# Reshaping a minibinder against Arf6

A tryptophan, set on a strand near exposed methionines, marks this site on the ADP-ribosylation factor-like protein Arf6 from Carpediemonas membranifera.

Target sequence: MGGIISKGARTAFGPLFKSKKRFQILFVGLESAGKSTIFKWITDRQFVATNPTVGFDMAKHSVKNIDFMMWDLGGQYAIRPQWRHYYTGTFLIVFVVDTANEMAVRDAGAELHNMLRESSLKGVNLLILFNKRDLPNALPEDQVMKLMRLESIRDNQYRCQLTCGLNGEGVEEALTWLVAVAKQGM

Starting 65-residue minibinder: MTEEEKKKEILQELIERAKEAKAKAEPGSPKAKRLEILIDFMEFALENGNYLPDLFKAFLERLEQ

Predicted starting complex, target first:
């Protein structure tokens, strides 16, 4: 193959690489929502080393001619004020929710709405993962949507997706929607 | 020089420093792969004007350890 790189097949690779498109994705969620497990399912465990002061990871996930530049941000209360420094240039936010804990759902809803007050997030796509569906206390989907007041969101396209971080259920469906939305922005 | 222009110059220097570190790393190693990801992110940040030089410097320094 190397000595025949001038053949038509290798010429075809050049145009495909030139059409590559990059999208910034932020993974956010409150402490213990299962965000890191979902992130690992998506990114196949490719990381940059964390900085303990910031407490986040970077990974790239590629699908055909699309690169998703993914930031996994820390969910601890003290770190949340730092999230806004990463909003500029963000295409989509993956917001992970522990749906087996009613207080966690209410807190996540409050935090989501607080985030969406930022003008830099107007028009940003939202992928809201109703996680921990494997647990017996997981709330019904419609109850989670009501508790989080998702019907009041006006400025953002969003999708709710049921997921289980333990077995990866729902993650492929979430990625399919992510790719579809990214293709619309191409 | 404005603060924004300083941030951009620092990011450009960090990109070159990261490329040098990757060139010294074993091809295909975890370190080389992580440096490749970091370079991709810094180049994307440069293109989009959200430079974050202190953030990227902190990551590069840990990878150089």
């Amino acid at each position: 193959m190397g000595g025949i790189i001038s053949k038509g097949a290798r010429t075809a690779f050049g145009p495909l690489f030139k059409s590559k498109k990059r999208f910034q994705i932020l993974f956010v969620g409150l402490e213990s929502a299962g965000k890191s497990t979902i992130f690992k399912w998506i990114t196949d465990r490719q990381f940059v080393a964390t900085n303990p002061t910031v407490g986040f990871d970077m990974a790239k996930h590629s699908v055909k001619n699309i690169d998703f530049m993914m930031w996994d941000l820390g969910g601890q209360y003290a770190i949340r004020p730092q999230w806004r420094h990463y909003y500029t240039g963000t295409f989509l936010i993956v917001f992970v929710v522990d749906t087996a804990n009613e207080m966690a759902v209410r807190d996540a809803g409050a935090e989501l709405h607080n985030m969406l007050r930022e003008s830099s997030l107007k028009g940003v796509n939202l992928l809201i993962l109703f996680n921990k569906r494997d647990l017996p206390n997981a709330l019904p989907e419609d109850q989670v949507m009501k508790l989080m007041r998702l019907e009041s969101i006006r400025d953002n396209q969003y999708r709710c997706q049921l997921t289980c971080g333990l077995n990866g259920e729902g993650v492929e469906e979430a990625l399919t929607w992510l790719v579809a939305v990214a293709k619309q922005g191409m | 020089m404005t603060e924004e222009e300083k941030k951009k110059e620092i990011l450009q220097e960090l990109i070159e420093r990261a490329k040098e570190a990757k060139a010294k790393a074993e091809p295909g190693s975890p370190k080389a792969k992580r440096l490749e990801i970091l370079i991709d992110f810094m180049e994307f940040a440069l293109e989009n004007g959200n430079y974050l030089p202190d953030l990227f410097k902190a990551f590069l320094e840990r990878l150089e350890q």

The structures here are computed, so every effect on binding is a prediction, not a measurement. Each mutant alters the baseline, meaning the best binder design so far.

## Mutant 1

What happens on changing Leu52 to Asn and Phe56 to Ser?

The result is a poorer predicted binder. On helix 3, Phe56 rests against the target's Met58 and Trp71, whereas serine only grazes Trp71. Loop residue 52 shifts from target Tyr86 to His85. Lost hydrophobic packing is a likely cause.

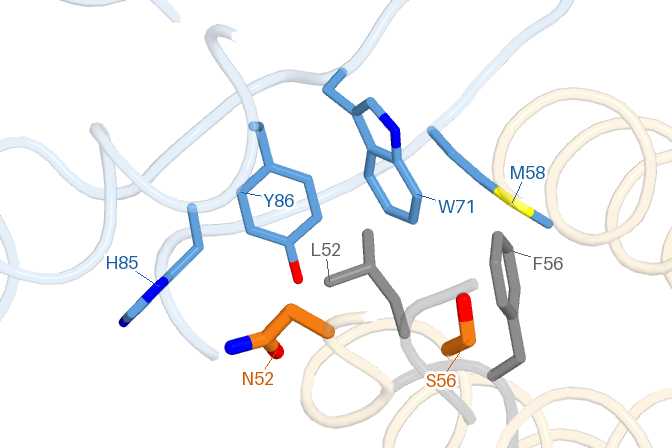
Leu52 to Asn and Phe56 to Ser (old side chains gray, new orange) beside target Met58, Trp71, His85 and Tyr86 (blue). These views use one predicted model apiece and draw its polar contacts as dashes; the text counts only contacts that most of the models share.

## Mutant 2

How do Phe44 to Glu and Leu52 to Met fare?

They make a far poorer predicted binder. On helix 2, glutamate keeps the target's Arg22 but loses Gln24 and Met69. Methionine still meets target Tyr86, so suspicion falls on the missing ring, though neither substitution is tested alone.

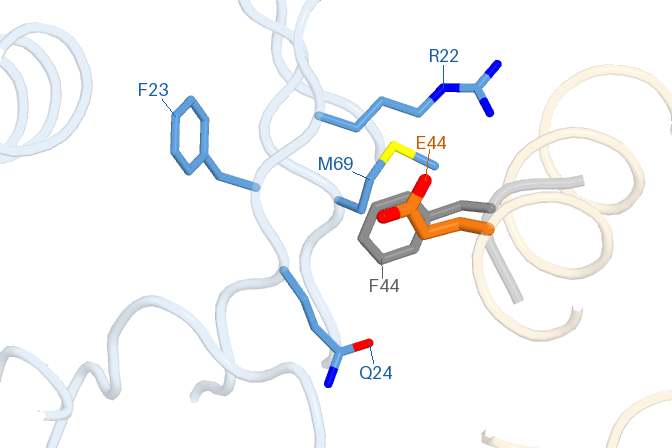
Phe44 to Glu near target Arg22, Gln24 and Met69.

## Mutant 3

What about Phe41 to Gln with Phe59 to Trp?

This mutant is a poorer predicted binder. Glutamine hydrogen-bonds to the target's Trp71 but leaves Met58, Ala59 and Met70. Tryptophan reaches further across the site, apparently without making up for that packing.

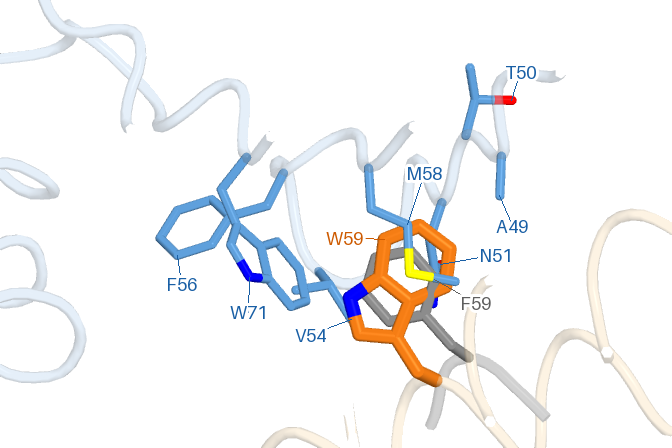
Phe59 to Trp among target Val54, Phe56, Met58 and Trp71.

## Mutant 4

What follows from Phe56 to Ala and Leu63 to Phe?

A poorer predicted binder emerges. Alanine has no lasting hold on the target's Met58 or Trp71, while Phe63 meets its Ala49 and Met58. A ring further along helix 3 seems not to replace one beside the tryptophan.

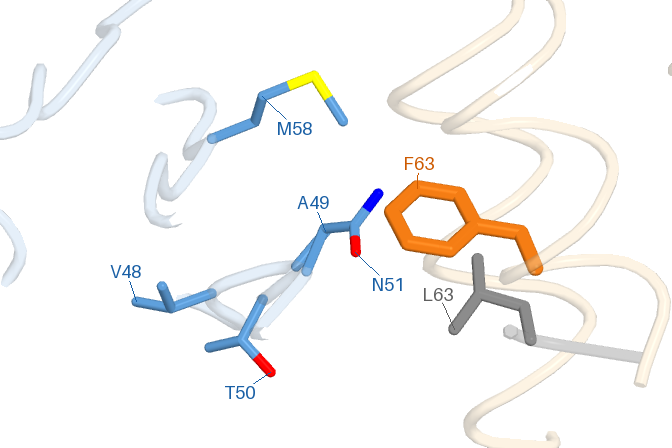
Leu63 to Phe near target Val48, Ala49 and Met58.

## Mutant 5

Where do Arg34 to Phe and Ala58 to Leu lead?

They lead to a poorer predicted binder. Arginine hydrogen-bonds to the backbone of target Phe47 and lies against Val48. Phenylalanine's ring cannot donate that bond and only brushes target Ala49, while leucine finds no steady partner.

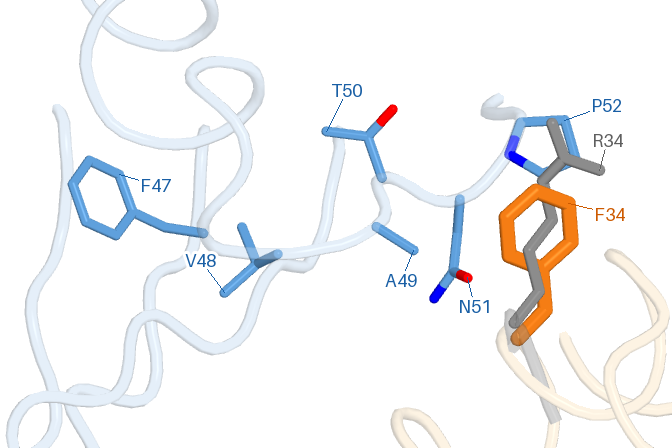
Arg34 to Phe beside target Phe47, Val48 and Ala49.

## Mutant 6

How does the design respond to Phe41 to Leu and Phe44 to Leu?

It becomes a much poorer predicted binder. Leu44 retains its neighbors, but Leu41 loses the target's Ala59, Met70 and Trp71, and binder Asp40 nears the like-charged target Asp67. Hydrophobicity alone appears insufficient on these strands.

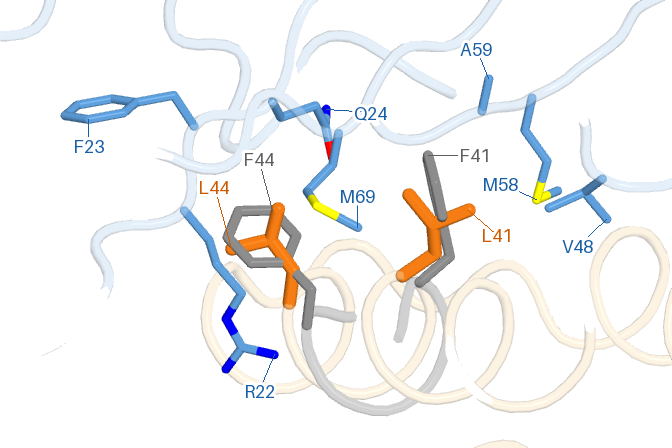
Phe41 to Leu and Phe44 to Leu facing target Arg22, Met58 and Met69.

## Mutant 7

What comes of Ile37 to Val and Phe41 to His?

The pair gives a better predicted binder, and both substitutions enter the baseline. Histidine preserves most of the ring packing and hydrogen-bonds to the backbone of target Ala59. Valine trades the target's Val48 for Phe47, Met58, Ala59 and Lys60. Binder Lys33 and Arg34 also gain hydrogen bonds, to target Gln46 and the Arg45 backbone respectively. Helix 2 seems better seated, though the credit cannot be divided.

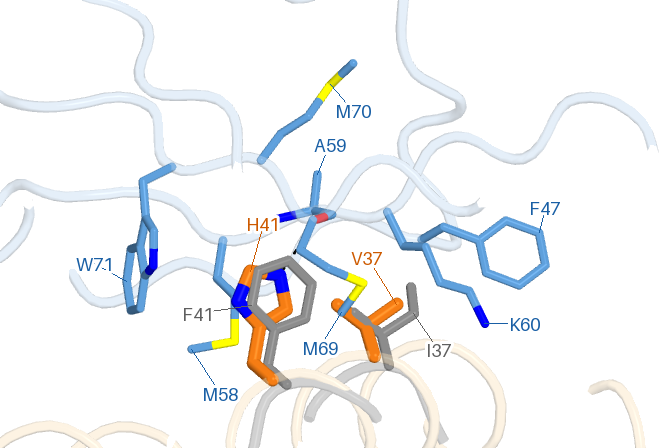
Ile37 to Val and Phe41 to His against target Phe47, Met58, Ala59 and Trp71.

## Mutant 8

What do Lys33 to Arg and Leu38 to Ala do?

They yield a poorer predicted binder than the new baseline. Arginine keeps the charge but loses the target's Gln46 and Phe47, and alanine scarcely reaches its Met58. The binder's Arg34 also gives up bonds to the target backbone.

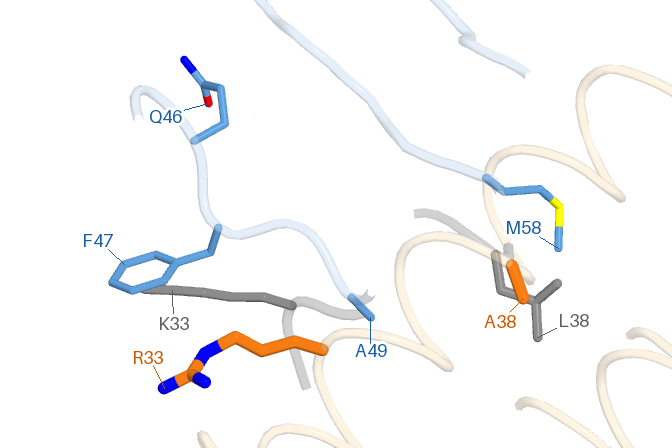
Lys33 to Arg and Leu38 to Ala near target Gln46, Phe47 and Met58.

## Mutant 9

How about His41 to Ile with Leu52 to Pro?

This is a far poorer predicted binder. Isoleucine's side chain cannot hydrogen-bond to target Ala59, and it loses Met69 and Met70 too. Proline still touches target Tyr86, though it may constrain the binder's loop.

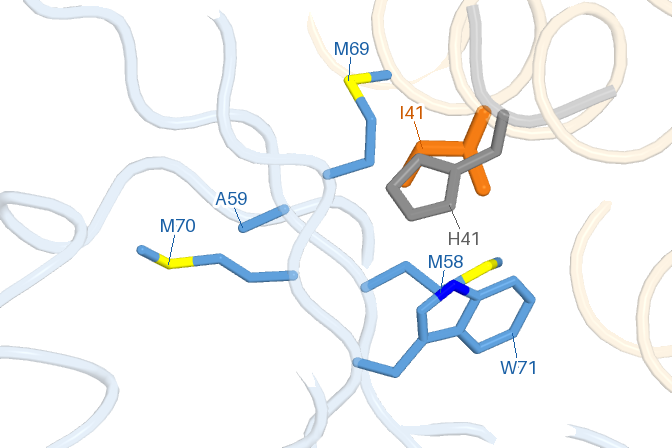
His41 to Ile beside target Met58, Ala59, Met69 and Trp71.

## Mutant 10

What is the effect of Arg34 to Tyr and Asn48 to Trp?

A much poorer predicted binder results. It cannot be placed reliably, so its contacts are unknown. Baseline Arg34 bonds to the backbone of target Arg45, Gln46 and Val48, a plausible loss. Asn48 has no steady target partner, but added bulk there could also matter.

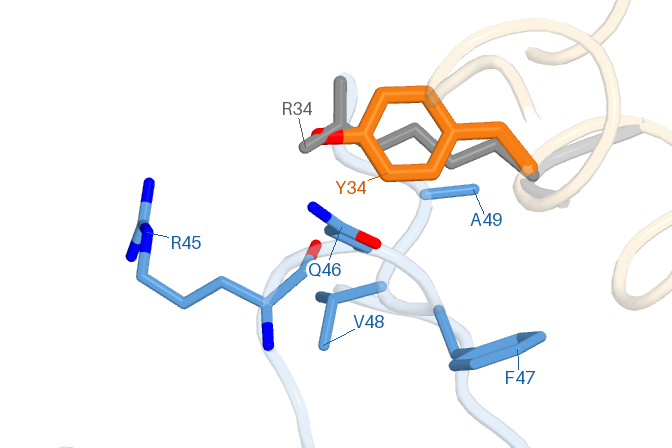
Arg34 to Tyr, overlaid on the baseline pose, near target Arg45, Gln46 and Val48.

## Mutant 11

How do His41 to Phe and Phe59 to Leu compare with the baseline?

Together they make a far poorer predicted binder. Restoring phenylalanine removes the hydrogen bond to target Ala59. Leucine keeps only the target's Met58 from a patch spanning Ala49, Thr50, Asn51, Val54 and Trp71. Both losses may contribute.

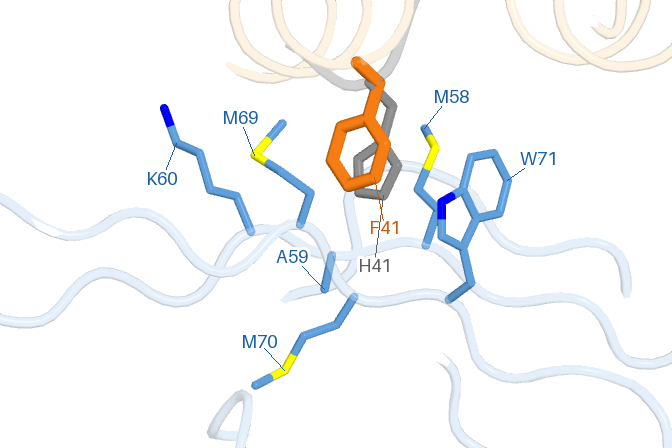
His41 to Phe among target Met58, Ala59, Met69 and Trp71.

## Mutant 12

What if Asp40 to Trp accompanies His41 to Ile?

The design is then a much poorer predicted binder. Tryptophan replaces salt bridges to the target's Arg22 and Lys60 with packing, and isoleucine again lacks the bond to target Ala59. Extra surface apparently cannot offset these polar losses.

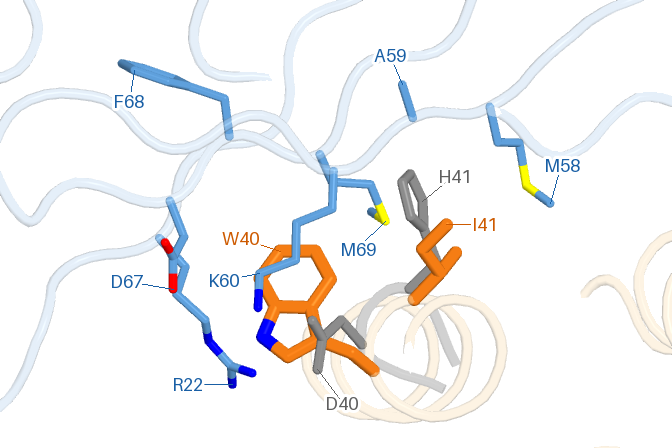
Asp40 to Trp and His41 to Ile near target Arg22, Ala59 and Lys60.

## Mutant 13

What results from Arg34 to Met and Arg62 to Leu?

The outcome is a far poorer predicted binder, with no trustworthy pose to explain it. Both arginines hydrogen-bond to the target backbone in the baseline, Arg62 at Thr50, and neither new side chain can do likewise.

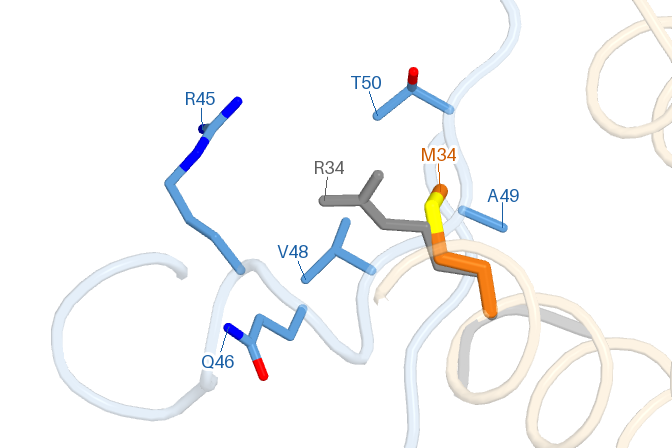
Arg34 to Met, overlaid on the baseline pose, beside target Arg45, Gln46 and Val48.

## Mutant 14

And Lys33 to Gln with Arg62 to Leu?

This too is a far poorer predicted binder. Glutamine touches the target's Phe47 and leucine its Pro52, but hydrogen bonds to Gln46 and Thr50 disappear. Binder Arg34 also loses backbone bonds, suggesting that it depends on its neighbor.

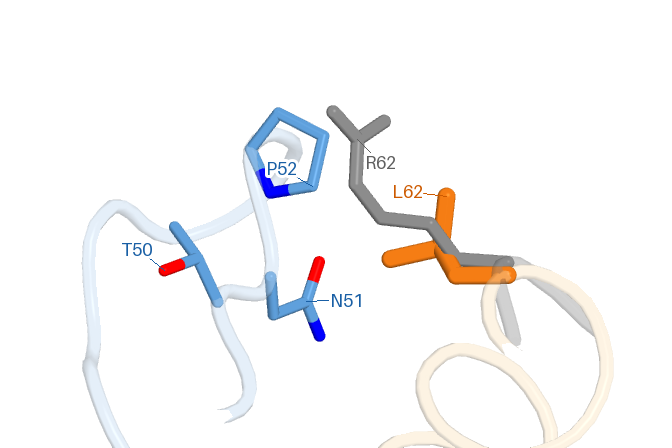
Arg62 to Leu beside target Thr50, Asn51 and Pro52.

## Mutant 15

How do Asp40 to Ala and Leu52 to Phe turn out?

They produce a much poorer predicted binder. Its placement is uncertain, so contacts cannot say why. Alanine cannot form salt bridges with the target's Arg22 and Lys60, and phenylalanine might fit badly beside its Tyr86.

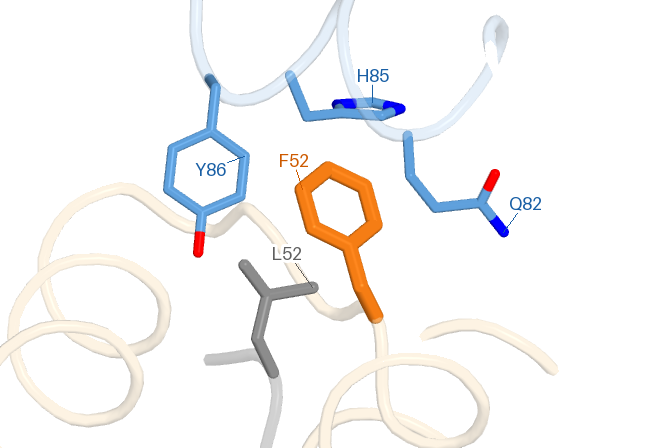
Leu52 to Phe near target Gln82, His85 and Tyr86.

## Mutant 16

What happens with Arg34 to Glu and Phe56 to Tyr?

The mutant is a poorer predicted binder. Tyrosine maintains contact with the target's Met58 and Trp71. Glutamate touches target Ala49 but cannot donate arginine's hydrogen bonds, which seems the likelier cause.

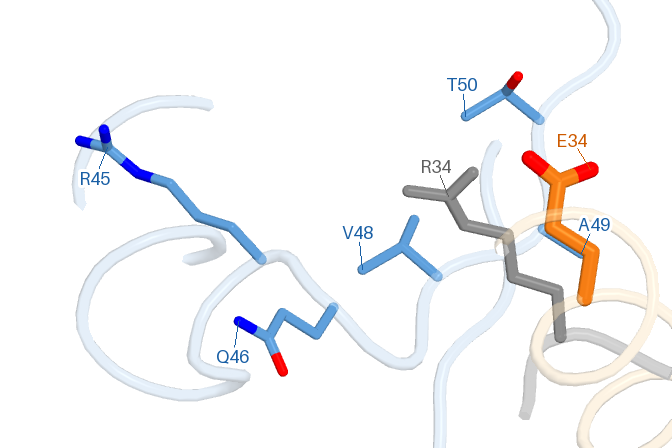
Arg34 to Glu near target Arg45, Gln46, Val48 and Ala49.

## Mutant 17

What about Leu55 to Thr and Ala58 to Ser?

They give a better predicted binder, and both are kept. Threonine loses the target's Val54 but stays against Trp71 and hydrogen-bonds to Tyr86. Serine bonds to target Asn51, which alanine engages through its backbone. Small hydroxyl side chains seem to suit these polar partners, although neither substitution is isolated.

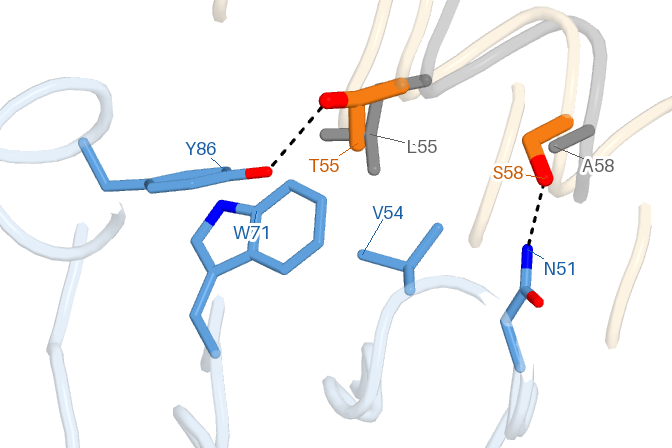
Leu55 to Thr and Ala58 to Ser beside target Asn51, Val54, Trp71 and Tyr86.

## Which design comes out best?

Mutant 17 is a far better predicted binder than the start. It carries Ile37 to Val, Phe41 to His, Leu55 to Thr and Ala58 to Ser, and its interface is modeled with confidence.

Final sequence: MTEEEKKKEILQELIERAKEAKAKAEPGSPKAKRLEVLIDHMEFALENGNYLPDTFKSFLERLEQ

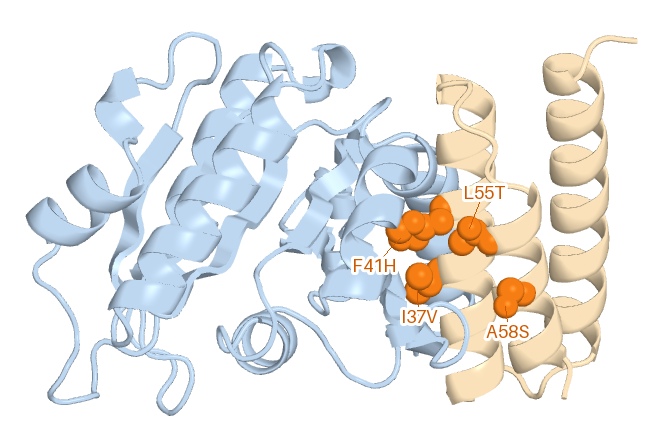
The final complex, with the target pale blue, the binder pale orange and substituted side chains as orange spheres.

## What does this target want from a binder?

The predictions favor rings over the target's strands: binder Phe56 and Phe59 against Met58 and Trp71, and binder Phe44 against Met69. At position 41 they favor histidine, which both packs and bonds to the target backbone, accompanied by compact Val37 and hydrophobic Leu38.

Around that core, they favor specific polar partners. Binder Lys33 and Arg34 engage the target's Gln46 and nearby backbone, while binder Asp40 pairs with its Arg22 and Lys60. Small hydroxyl side chains at 55 and 58 meet target Tyr86 and Asn51, and binder Arg62 lies along target Asn51 and Pro52.

The predictions disfavor replacing core rings with small, aliphatic or acidic side chains, and replacing the charged residues at 33, 34, 40 or 62. Because all substitutions come in pairs, each single-position preference remains an inference.